# Redesigning a minibinder for an aminoacyl-tRNA synthetase

The target was a Burkholderiales aminoacyl-tRNA synthetase, or possibly one domain of it. Its site combined helix surfaces with a stretch of strands and loops, mixing aromatic, polar and charged side chains.

Target sequence: MHISDQEYFRSCIARERQLAQLLGHRHIEECYESAGTLWDNNQALPKWTRDWRACGPLMTEYGITVTYGDGPGHGGLARIGATTVHFTDHPTRDRAVMYGIVKELIFLIEHGKVGRPVQAA

Starting minibinder, 83 residues: GPEELIARISPEDWARLMERFREVLEEQEREGGLTKPQQHQQKNRAILEFLEEWLEREGIEATEEQVSELIDALLAILEAIFS

Predicted starting complex, target first:
């Protein structure tokens, strides 16, 4: 499946807004000259699909595991719980994995499956 | 990322951008009462106005996301300079 760069960027922002809503942010705005930055009142929201410093903490807090493999036709993929991302559908492997982590967390919250962060027993 | 494009900004263009940013900061301090999103928007507008002119002059075509990344990177640099 092939989509434009702009459609992809807007899809990333849509996933970030969706996650923010599920995490309890209720006054989410994209200020008209801050394209791509979402705010909840006076708090700039993390760019979870675009910045590893934002995305990484989601993995540790919610115990999210990523495994890598080969997809059909030797395209790479990442499996993230119930979510699978194919690297050819994203501009980079980093972007694919961050996108998948956000999608998986959305799924976990929507289905009441979010648990405490995984810690060493 | 944006580092390659930012490295192409000339000293004259940097001086122009920094002067515009200083003007924004002075206006924000003088007026007071602005929310953080309002302050962020004013800073971004100044940077975007610079980038629109600069990108056109340099003949650089940038996607919406690339412009957003440039704004974020330039804002971080400018805030470090004026901190």
């Amino acid at each position: 499946m092939h989509i434009s760069d702009q459609e992809y960027f807007r899809s990333c922002i849509a996933r970030e807004r969706q996650l923010a809503q599920l995490l309890g942010h209720r006054h989410i705005e994209e200020c008209y000259e801050s394209a791509g930055t979402l705010w909840d009142n006076n708090q700039a929201l993390p760019k979870w699909t675009r910045d590893w410093r934002a995305c990484g903490p989601l993995m540790t807090e919610y115990g999210i595991t990523v495994t890598y493999g080969d997809g059909p036709g030797h395209g790479g993929l990442a499996r993230i719980g119930a979510t699978t991302v194919h690297f050819t559908d994203h501009p980079t492997r980093d972007r694919a994995v961050m996108y998948g982590i956000v999608k998986e967390l959305i799924f976990l919250i929507e289905h009441g499956k979010v648990g405490r962060p995984v810690q060493a027993a | 990322g944006p580092e390659e494009l930012i490295a192409r900004i000339s000293p004259e263009d940097w001086a122009r951008l920094m002067e515009r940013f200083r003007e924004v900061l002075e206006e924000q301090e003088r007026e007071g009462g602005l929310t953080k999103p309002q302050q962020h928007q004013q800073k971004n507008r100044a940077i975007l106005e610079f980038l629109e002119e600069w990108l056109e002059r340099e003949g650089i075509e940038a996607t919406e996301e690339q412009v957003s990344e440039l704004i974020d990177a330039l804002l971080a640099i400018l805030e470090a300079i004026f901190s």

At the start, the binder's helix 3 lay against target Glu33, Ser34, Thr37 and Trp39, while helix 4 reached target Phe9, Arg10, Lys47 and Arg95. All structures and outcomes here came from computational predictions of the interface, and none was measured. In each round, a script made replacements in the best binder so far, called the parent.

## Round 1: Glu64Ile

Predicted affinity after Glu64Ile stood about level with that of the parent, which was retained. In helix 4, the glutamate had hydrogen-bonded to target Gln6, touched Phe9 and formed a salt bridge with Arg10. Isoleucine simply rested against Gln6 and Phe9, suggesting that nonpolar packing could substitute for those polar links.

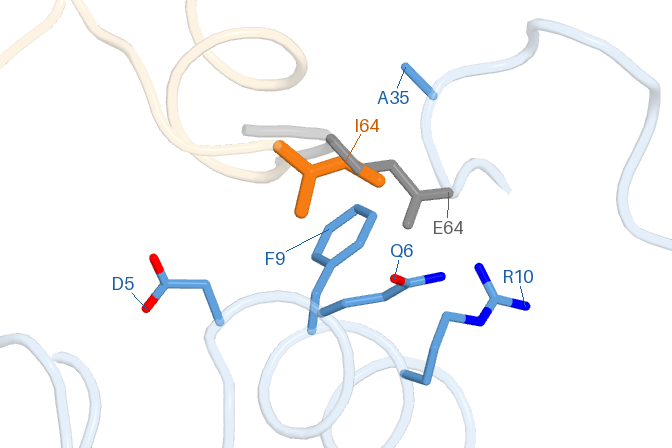
Glu64Ile, with the old side chain in gray, the new one in orange, and target residues including Gln6, Phe9 and Arg10 in blue. Each close-up shows one of several predicted models, with close polar atoms joined by dashes; the text counts only contacts that most of the models share.

## Round 2: Lys36Leu + Glu65Lys

The predicted consequence of Lys36Leu + Glu65Lys was greatly weakened binding. Binder Lys36, in helix 3, had contacted target Trp39 and Asn42, while binder Glu65, in helix 4, had touched target Phe9 and paired with Arg95. The variant could not be placed reliably on the target. A positive lysine facing Arg95 was a plausible cause, but the replacements were not separated.

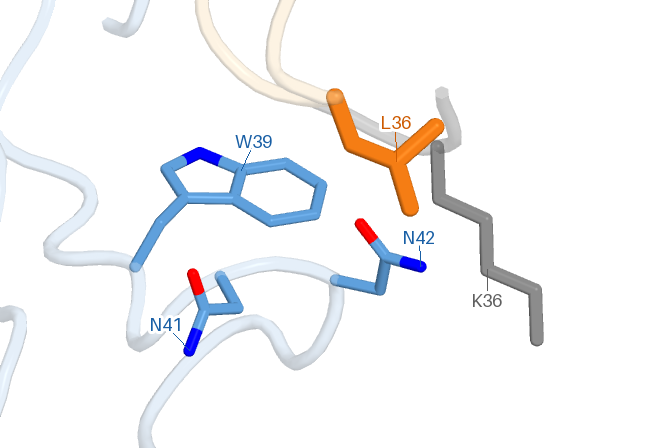
Lys36Leu beside target Trp39, Asn41 and Asn42.

## Round 3: Glu64Asp + Glu65Lys

With Glu64Asp + Glu65Lys, the binder was expected to bind far worse, and no dependable arrangement of the complex emerged. Aspartate shortened the acid facing target Arg10, and lysine again reversed the charge facing target Arg95. Suspicion fell on the recurring Glu65Lys, though either change could have contributed.

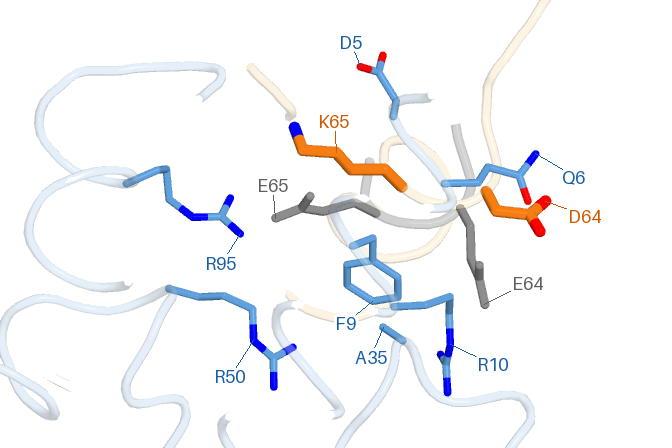
Glu64Asp + Glu65Lys with target Phe9, Arg10, Arg50 and Arg95.

## Round 4: Arg45Met + Glu65Val

Computed affinity after Arg45Met + Glu65Val stood below the parent's. Binder Arg45, in helix 3, had formed a salt bridge with target Glu33, so both replacements exchanged a paired charge for a nonpolar side chain. The binding geometry was too uncertain to show which loss mattered.

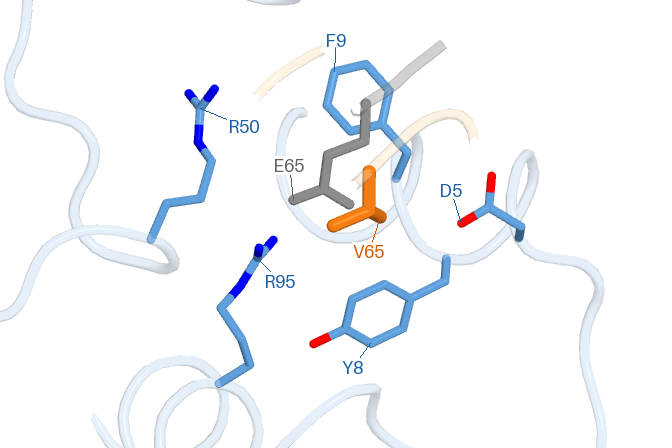
Glu65Val near target Tyr8, Phe9 and Arg95.

## Round 5: His40Tyr

His40Tyr resulted in stronger predicted binding, and this design became the parent. The helix 3 histidine had hydrogen-bonded to target Ser34 and leaned on Thr37 and Trp39. Tyrosine packed against those residues, reached Cys31 and hydrogen-bonded to Thr37. Its longer, hydroxyl-tipped side chain probably fitted this partly polar, partly aromatic patch more fully.

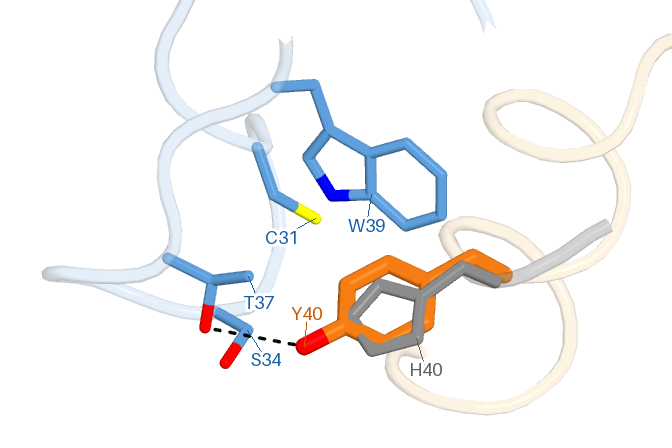
His40Tyr among target Cys31, Ser34, Thr37 and Trp39.

## Round 6: Glu64Arg

Given Glu64Arg, the binder was predicted to bind worse than its new parent. Arginine still touched target Phe9 but gave up the glutamate's contacts with Gln6, Ala35 and Arg10. Isoleucine had shed the same salt bridge at no apparent cost, so the trouble may have been poorer packing or a positive charge near Arg10.

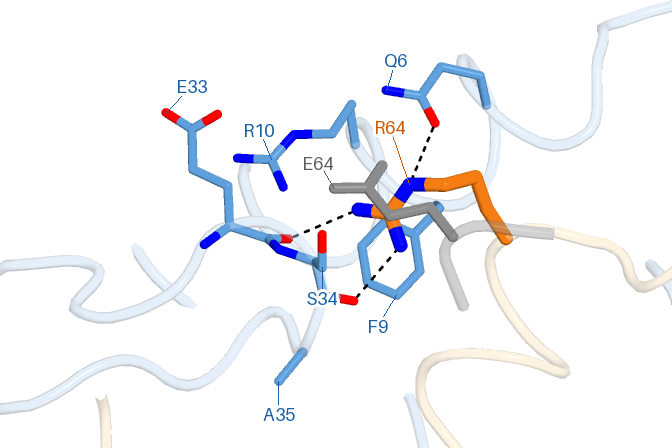
Glu64Arg with target Gln6, Phe9, Arg10 and Ala35.

## Round 7: Glu65Tyr

Modelled affinity after Glu65Tyr fell far below that of the parent. This time binder position 65 changed alone, and that was enough to leave the complex without a trustworthy structure. An aromatic ring might seem a good neighbour for target Phe9, but it could not supply the negative charge that had paired with Arg95.

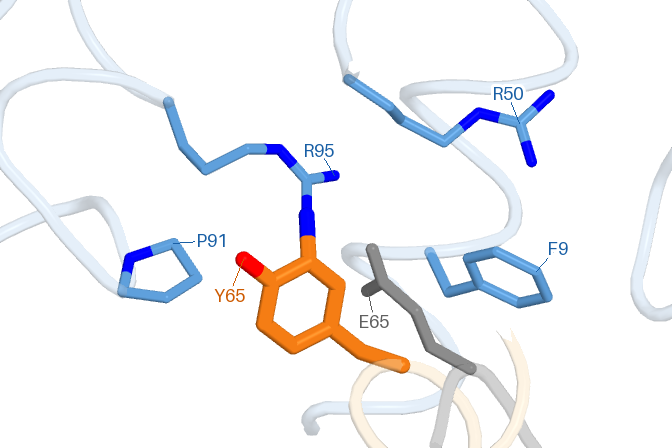
Glu65Tyr beside target Phe9, Arg50, Pro91 and Arg95.

## Round 8: Pro37Asn + Glu65Ser

The computed effect of Pro37Asn + Glu65Ser was much weaker binding. Binder Pro37, in helix 3, had rested on target Trp39 and Asn42. Asparagine made that spot more polar, while serine removed the acid facing target Arg95. With the binder's placement unresolved, no new contacts could be assigned to either.

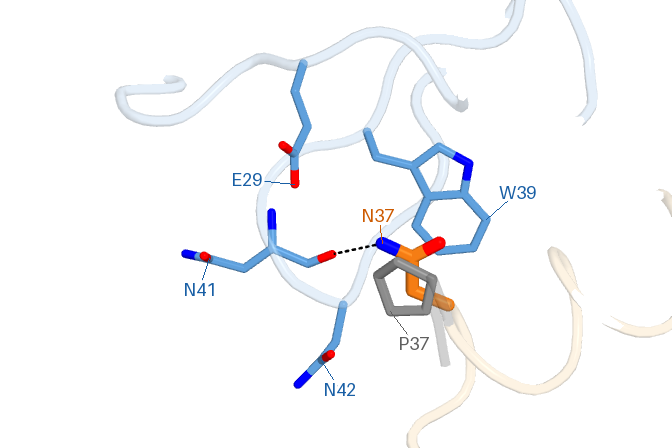
Pro37Asn near target Glu29, Trp39, Asn41 and Asn42.

## Round 9: Glu64His

Once Glu64His was made, the binder was expected to hold the target less well. Histidine hydrogen-bonded to target Asp5 and lay against Gln6 and Phe9, but lost the salt bridge to Arg10. These contacts did not readily explain why histidine fell short where isoleucine had been tolerated in the earlier parent.

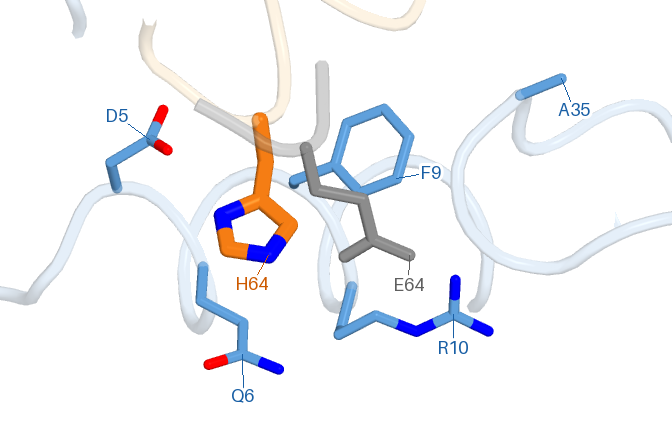
Glu64His with target Asp5, Gln6, Phe9 and Arg10.

## Round 10: Lys36Ser + Thr63Tyr

Predicted affinity after Lys36Ser + Thr63Tyr came in below the parent's. In this parent, binder Lys36 touched target Asn42, whereas serine touched Trp39 instead. At binder loop position 63, tyrosine met target Asp5 just as threonine had. Neither the shorter side chain nor the bulkier one could be singled out as the cause.

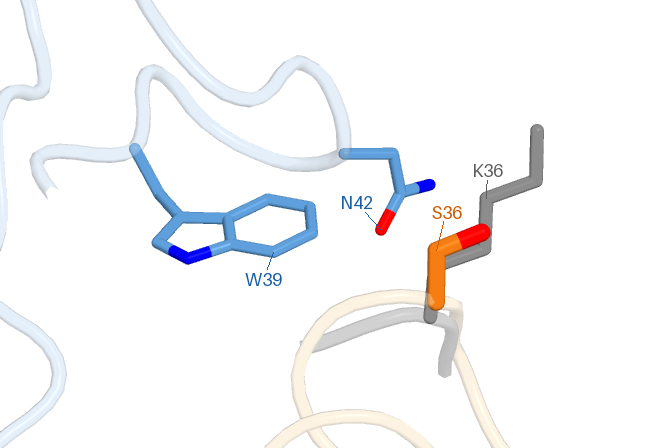
Lys36Ser beside target Trp39 and Asn42.

## Round 11: Glu65Ser

On its own, Glu65Ser sharply weakened predicted binding and left no convincing bound structure. Serine is neutral and short, a poor substitute for a glutamate reaching target Phe9 and Arg95. This replacement could therefore have accounted for the loss in round 8 without any help from Pro37Asn.

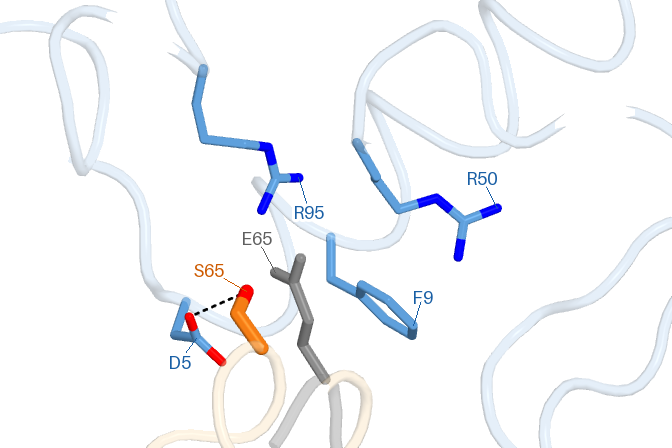
Glu65Ser with target Asp5, Phe9, Arg50 and Arg95.

## Round 12: Gln41Glu + Glu65Leu

With Gln41Glu + Glu65Leu, the binder was predicted to bind far worse. Binder Gln41, in helix 3, had packed against target Tyr32 and Glu33, but glutamate only grazed Cys31 and Tyr32, perhaps repelled by Glu33. Leucine contacted target Phe9 and Pro91 without the salt bridge to Arg95. Other contacts shifted too, with binder Glu64 losing its bridge to target Arg10, and neither replacement could be blamed alone.

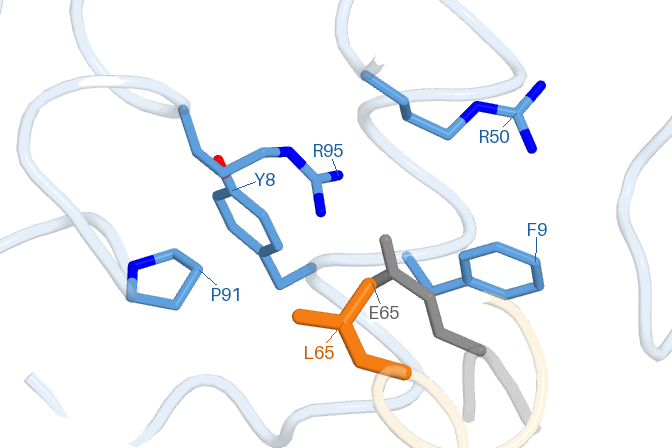
Glu65Leu among target Tyr8, Phe9, Pro91 and Arg95.

## Round 13: Tyr40Trp + Arg45His

Computed affinity after Tyr40Trp + Arg45His roughly matched the parent's, so the parent stayed. Tryptophan covered target Ser34, Thr37 and Trp39 but lacked tyrosine's contact with Cys31 and hydrogen bond to Thr37. Histidine remained against target Glu33 without a salt bridge. Both positions seemed to allow some variation, although opposing effects could have cancelled.

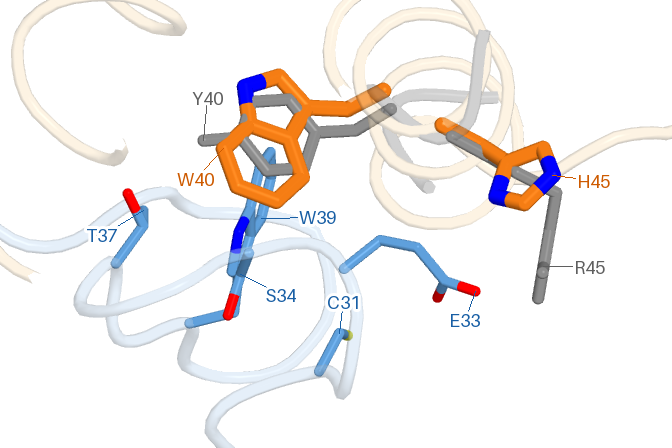
Tyr40Trp + Arg45His with target Cys31, Glu33, Ser34, Thr37 and Trp39.

## Round 14: Ser68Met

The modelled consequence of Ser68Met was a large loss of binding strength. The small serine in helix 4 had hydrogen-bonded to the backbone of target Ala35. Methionine lacks that hydroxyl and needs more room, so it may have crowded the target loop, though the complex was too poorly defined to confirm this.

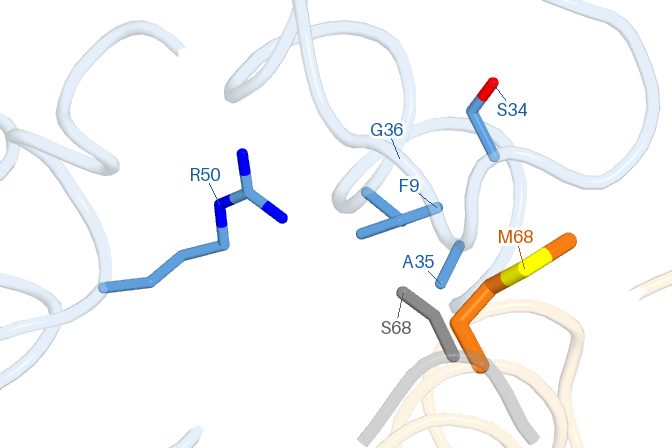
Ser68Met near target Phe9, Ser34, Ala35 and Gly36.

## Round 15: Asn44Ala + Glu61Thr

Carrying Asn44Ala + Glu61Thr, the binder was expected to bind better, and both replacements passed into the parent. Binder Asn44, in helix 3, had contacted target Glu33 and hydrogen-bonded to Ser34, whereas alanine hardly reached either. Binder loop position 61 had no lasting target contact before or after.

Nearby, binder Tyr40 gained a hydrogen bond to target Ser34, and binder Leu48 settled against target Glu33. The smaller alanine may have let its neighbours fit better, but a contribution from Glu61Thr could not be excluded.

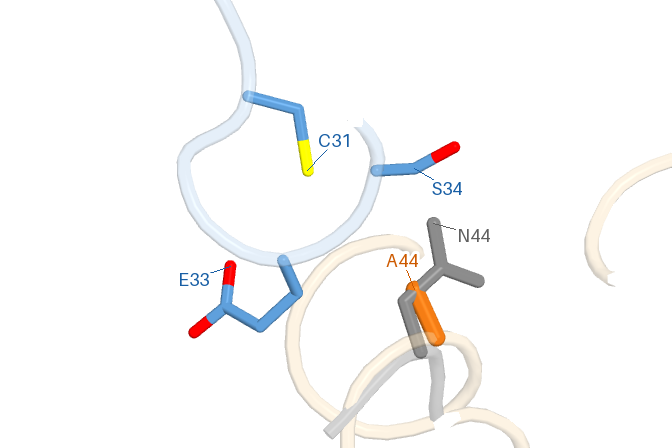
Asn44Ala beside target Cys31, Glu33 and Ser34.

## Round 16: Glu65Gln

Predicted affinity after Glu65Gln stood far below that of the parent. Glutamine preserved the contact with target Phe9 but not the salt bridge to Arg95, and binder Lys36 lost its backbone hydrogen bond to target Asn42. Because glutamine is nearly the same shape as glutamate, this was the clearest sign that the negative charge itself mattered.

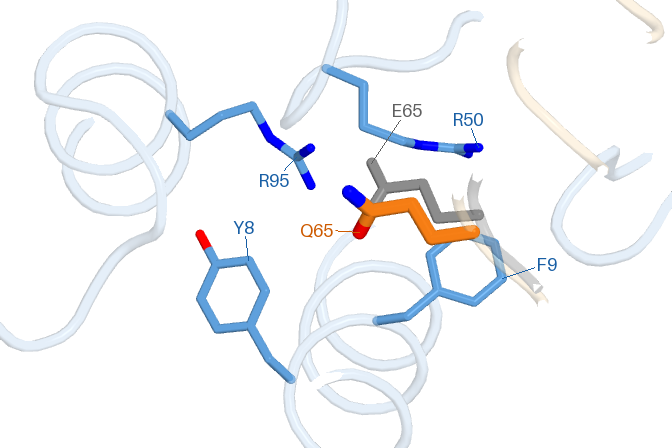
Glu65Gln with target Tyr8, Phe9, Arg50 and Arg95.

## Round 17: Pro37Phe

Pro37Phe led to stronger computed binding and was carried forward. Proline had touched target Trp39, Asn41 and Asn42. Phenylalanine kept Trp39 and extended to Glu29 and Cys31 instead. Its broad ring probably covered this surface better, enough to outweigh the loss of the hydrogen bond from binder Tyr40 to target Thr37.

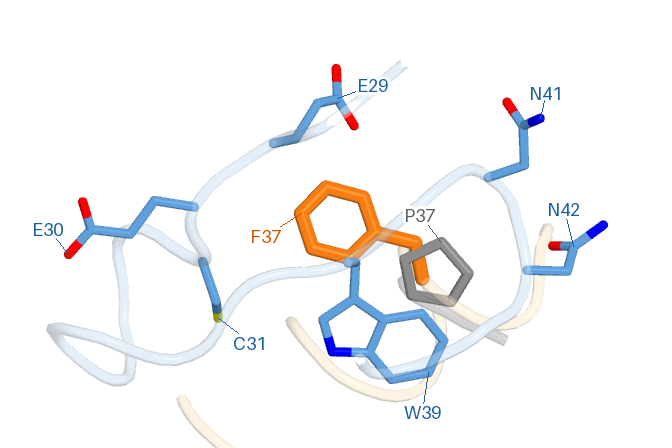
Pro37Phe among target Glu29, Cys31, Trp39, Asn41 and Asn42.

## Round 18: Ser68Ile

With Ser68Ile in place, the binder was predicted to bind worse. Serine had hydrogen-bonded to target Ser34 and the backbone of Ala35, and isoleucine traded those bonds for packing against Phe9, Gly36 and Thr37. Together with the methionine result, this suggested that the target loop suited a small polar partner.

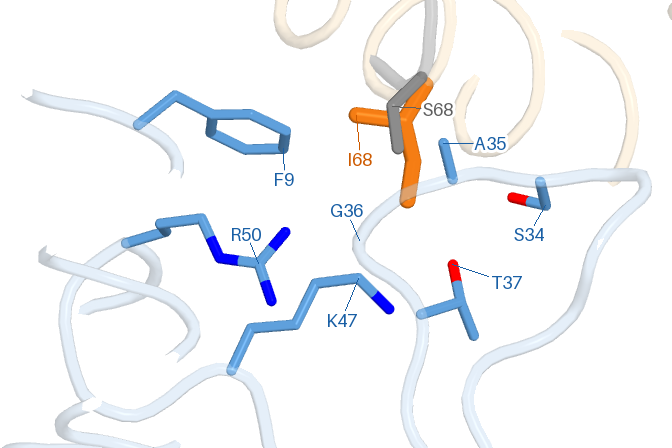
Ser68Ile with target Phe9, Ser34, Ala35, Gly36 and Thr37.

## Round 19: Tyr40Glu + Leu48Phe

Modelled affinity after Tyr40Glu + Leu48Phe dropped below the parent's. Glutamate retained only target Trp39, abandoning Cys31, Ser34 and Thr37. Further along helix 3, phenylalanine merely brushed target Glu33, where leucine had packed. Losing the ring at binder position 40 was a likely cause, though that replacement was not tested alone.

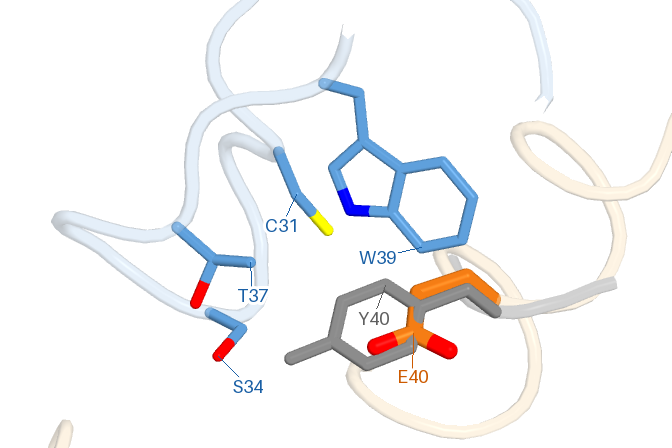
Tyr40Glu beside target Cys31, Ser34, Thr37 and Trp39.

## The final design

The best design came from round 17 and carried Pro37Phe + His40Tyr + Asn44Ala + Glu61Thr. Its interface was confidently modelled, and its predicted binding was far better than that of the starting binder.

Final sequence: GPEELIARISPEDWARLMERFREVLEEQEREGGLTKFQQYQQKARAILEFLEEWLEREGITATEEQVSELIDALLAILEAIFS

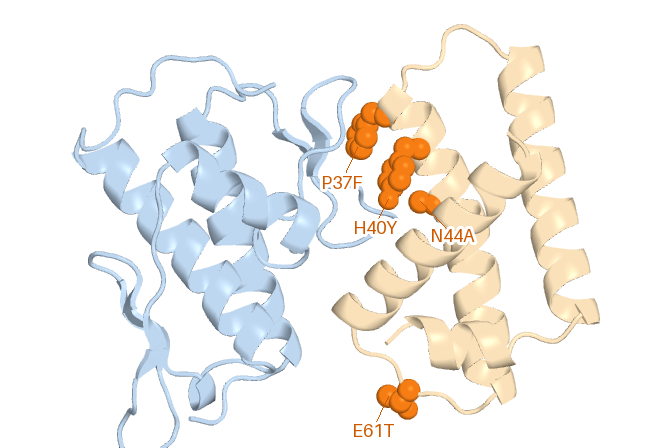
The final complex, with the target in pale blue, the binder in pale orange and the side chains that differ from the start as orange spheres.

## What this target wants from a binder

On helix 4, the predictions most clearly favored Glu65, paired with target Arg95 beside Phe9. Every design that replaced it fared worse, even with glutamine. They also favored a small, hydrogen-bonding Ser68 against target Ser34 and Ala35, over methionine or isoleucine. Binder position 64 accepted glutamate or isoleucine but did worse with arginine or histidine. Binder Asp72 paired with target Lys47 in both the starting and final designs, but was never tested.

On helix 3, the predictions favored aromatic rings, Phe37 and Tyr40, over target Cys31 and Trp39. Tryptophan at binder position 40 was tolerated alongside Arg45His, and a small Ala44 helped in combination with Thr61. Binder Gln41, Arg45 and Leu48 completed the interface around target Glu33. Above all, the predictions argued against removing the negative charge at binder position 65 or putting nonpolar bulk at 68, and more tentatively against giving up the ring at 40.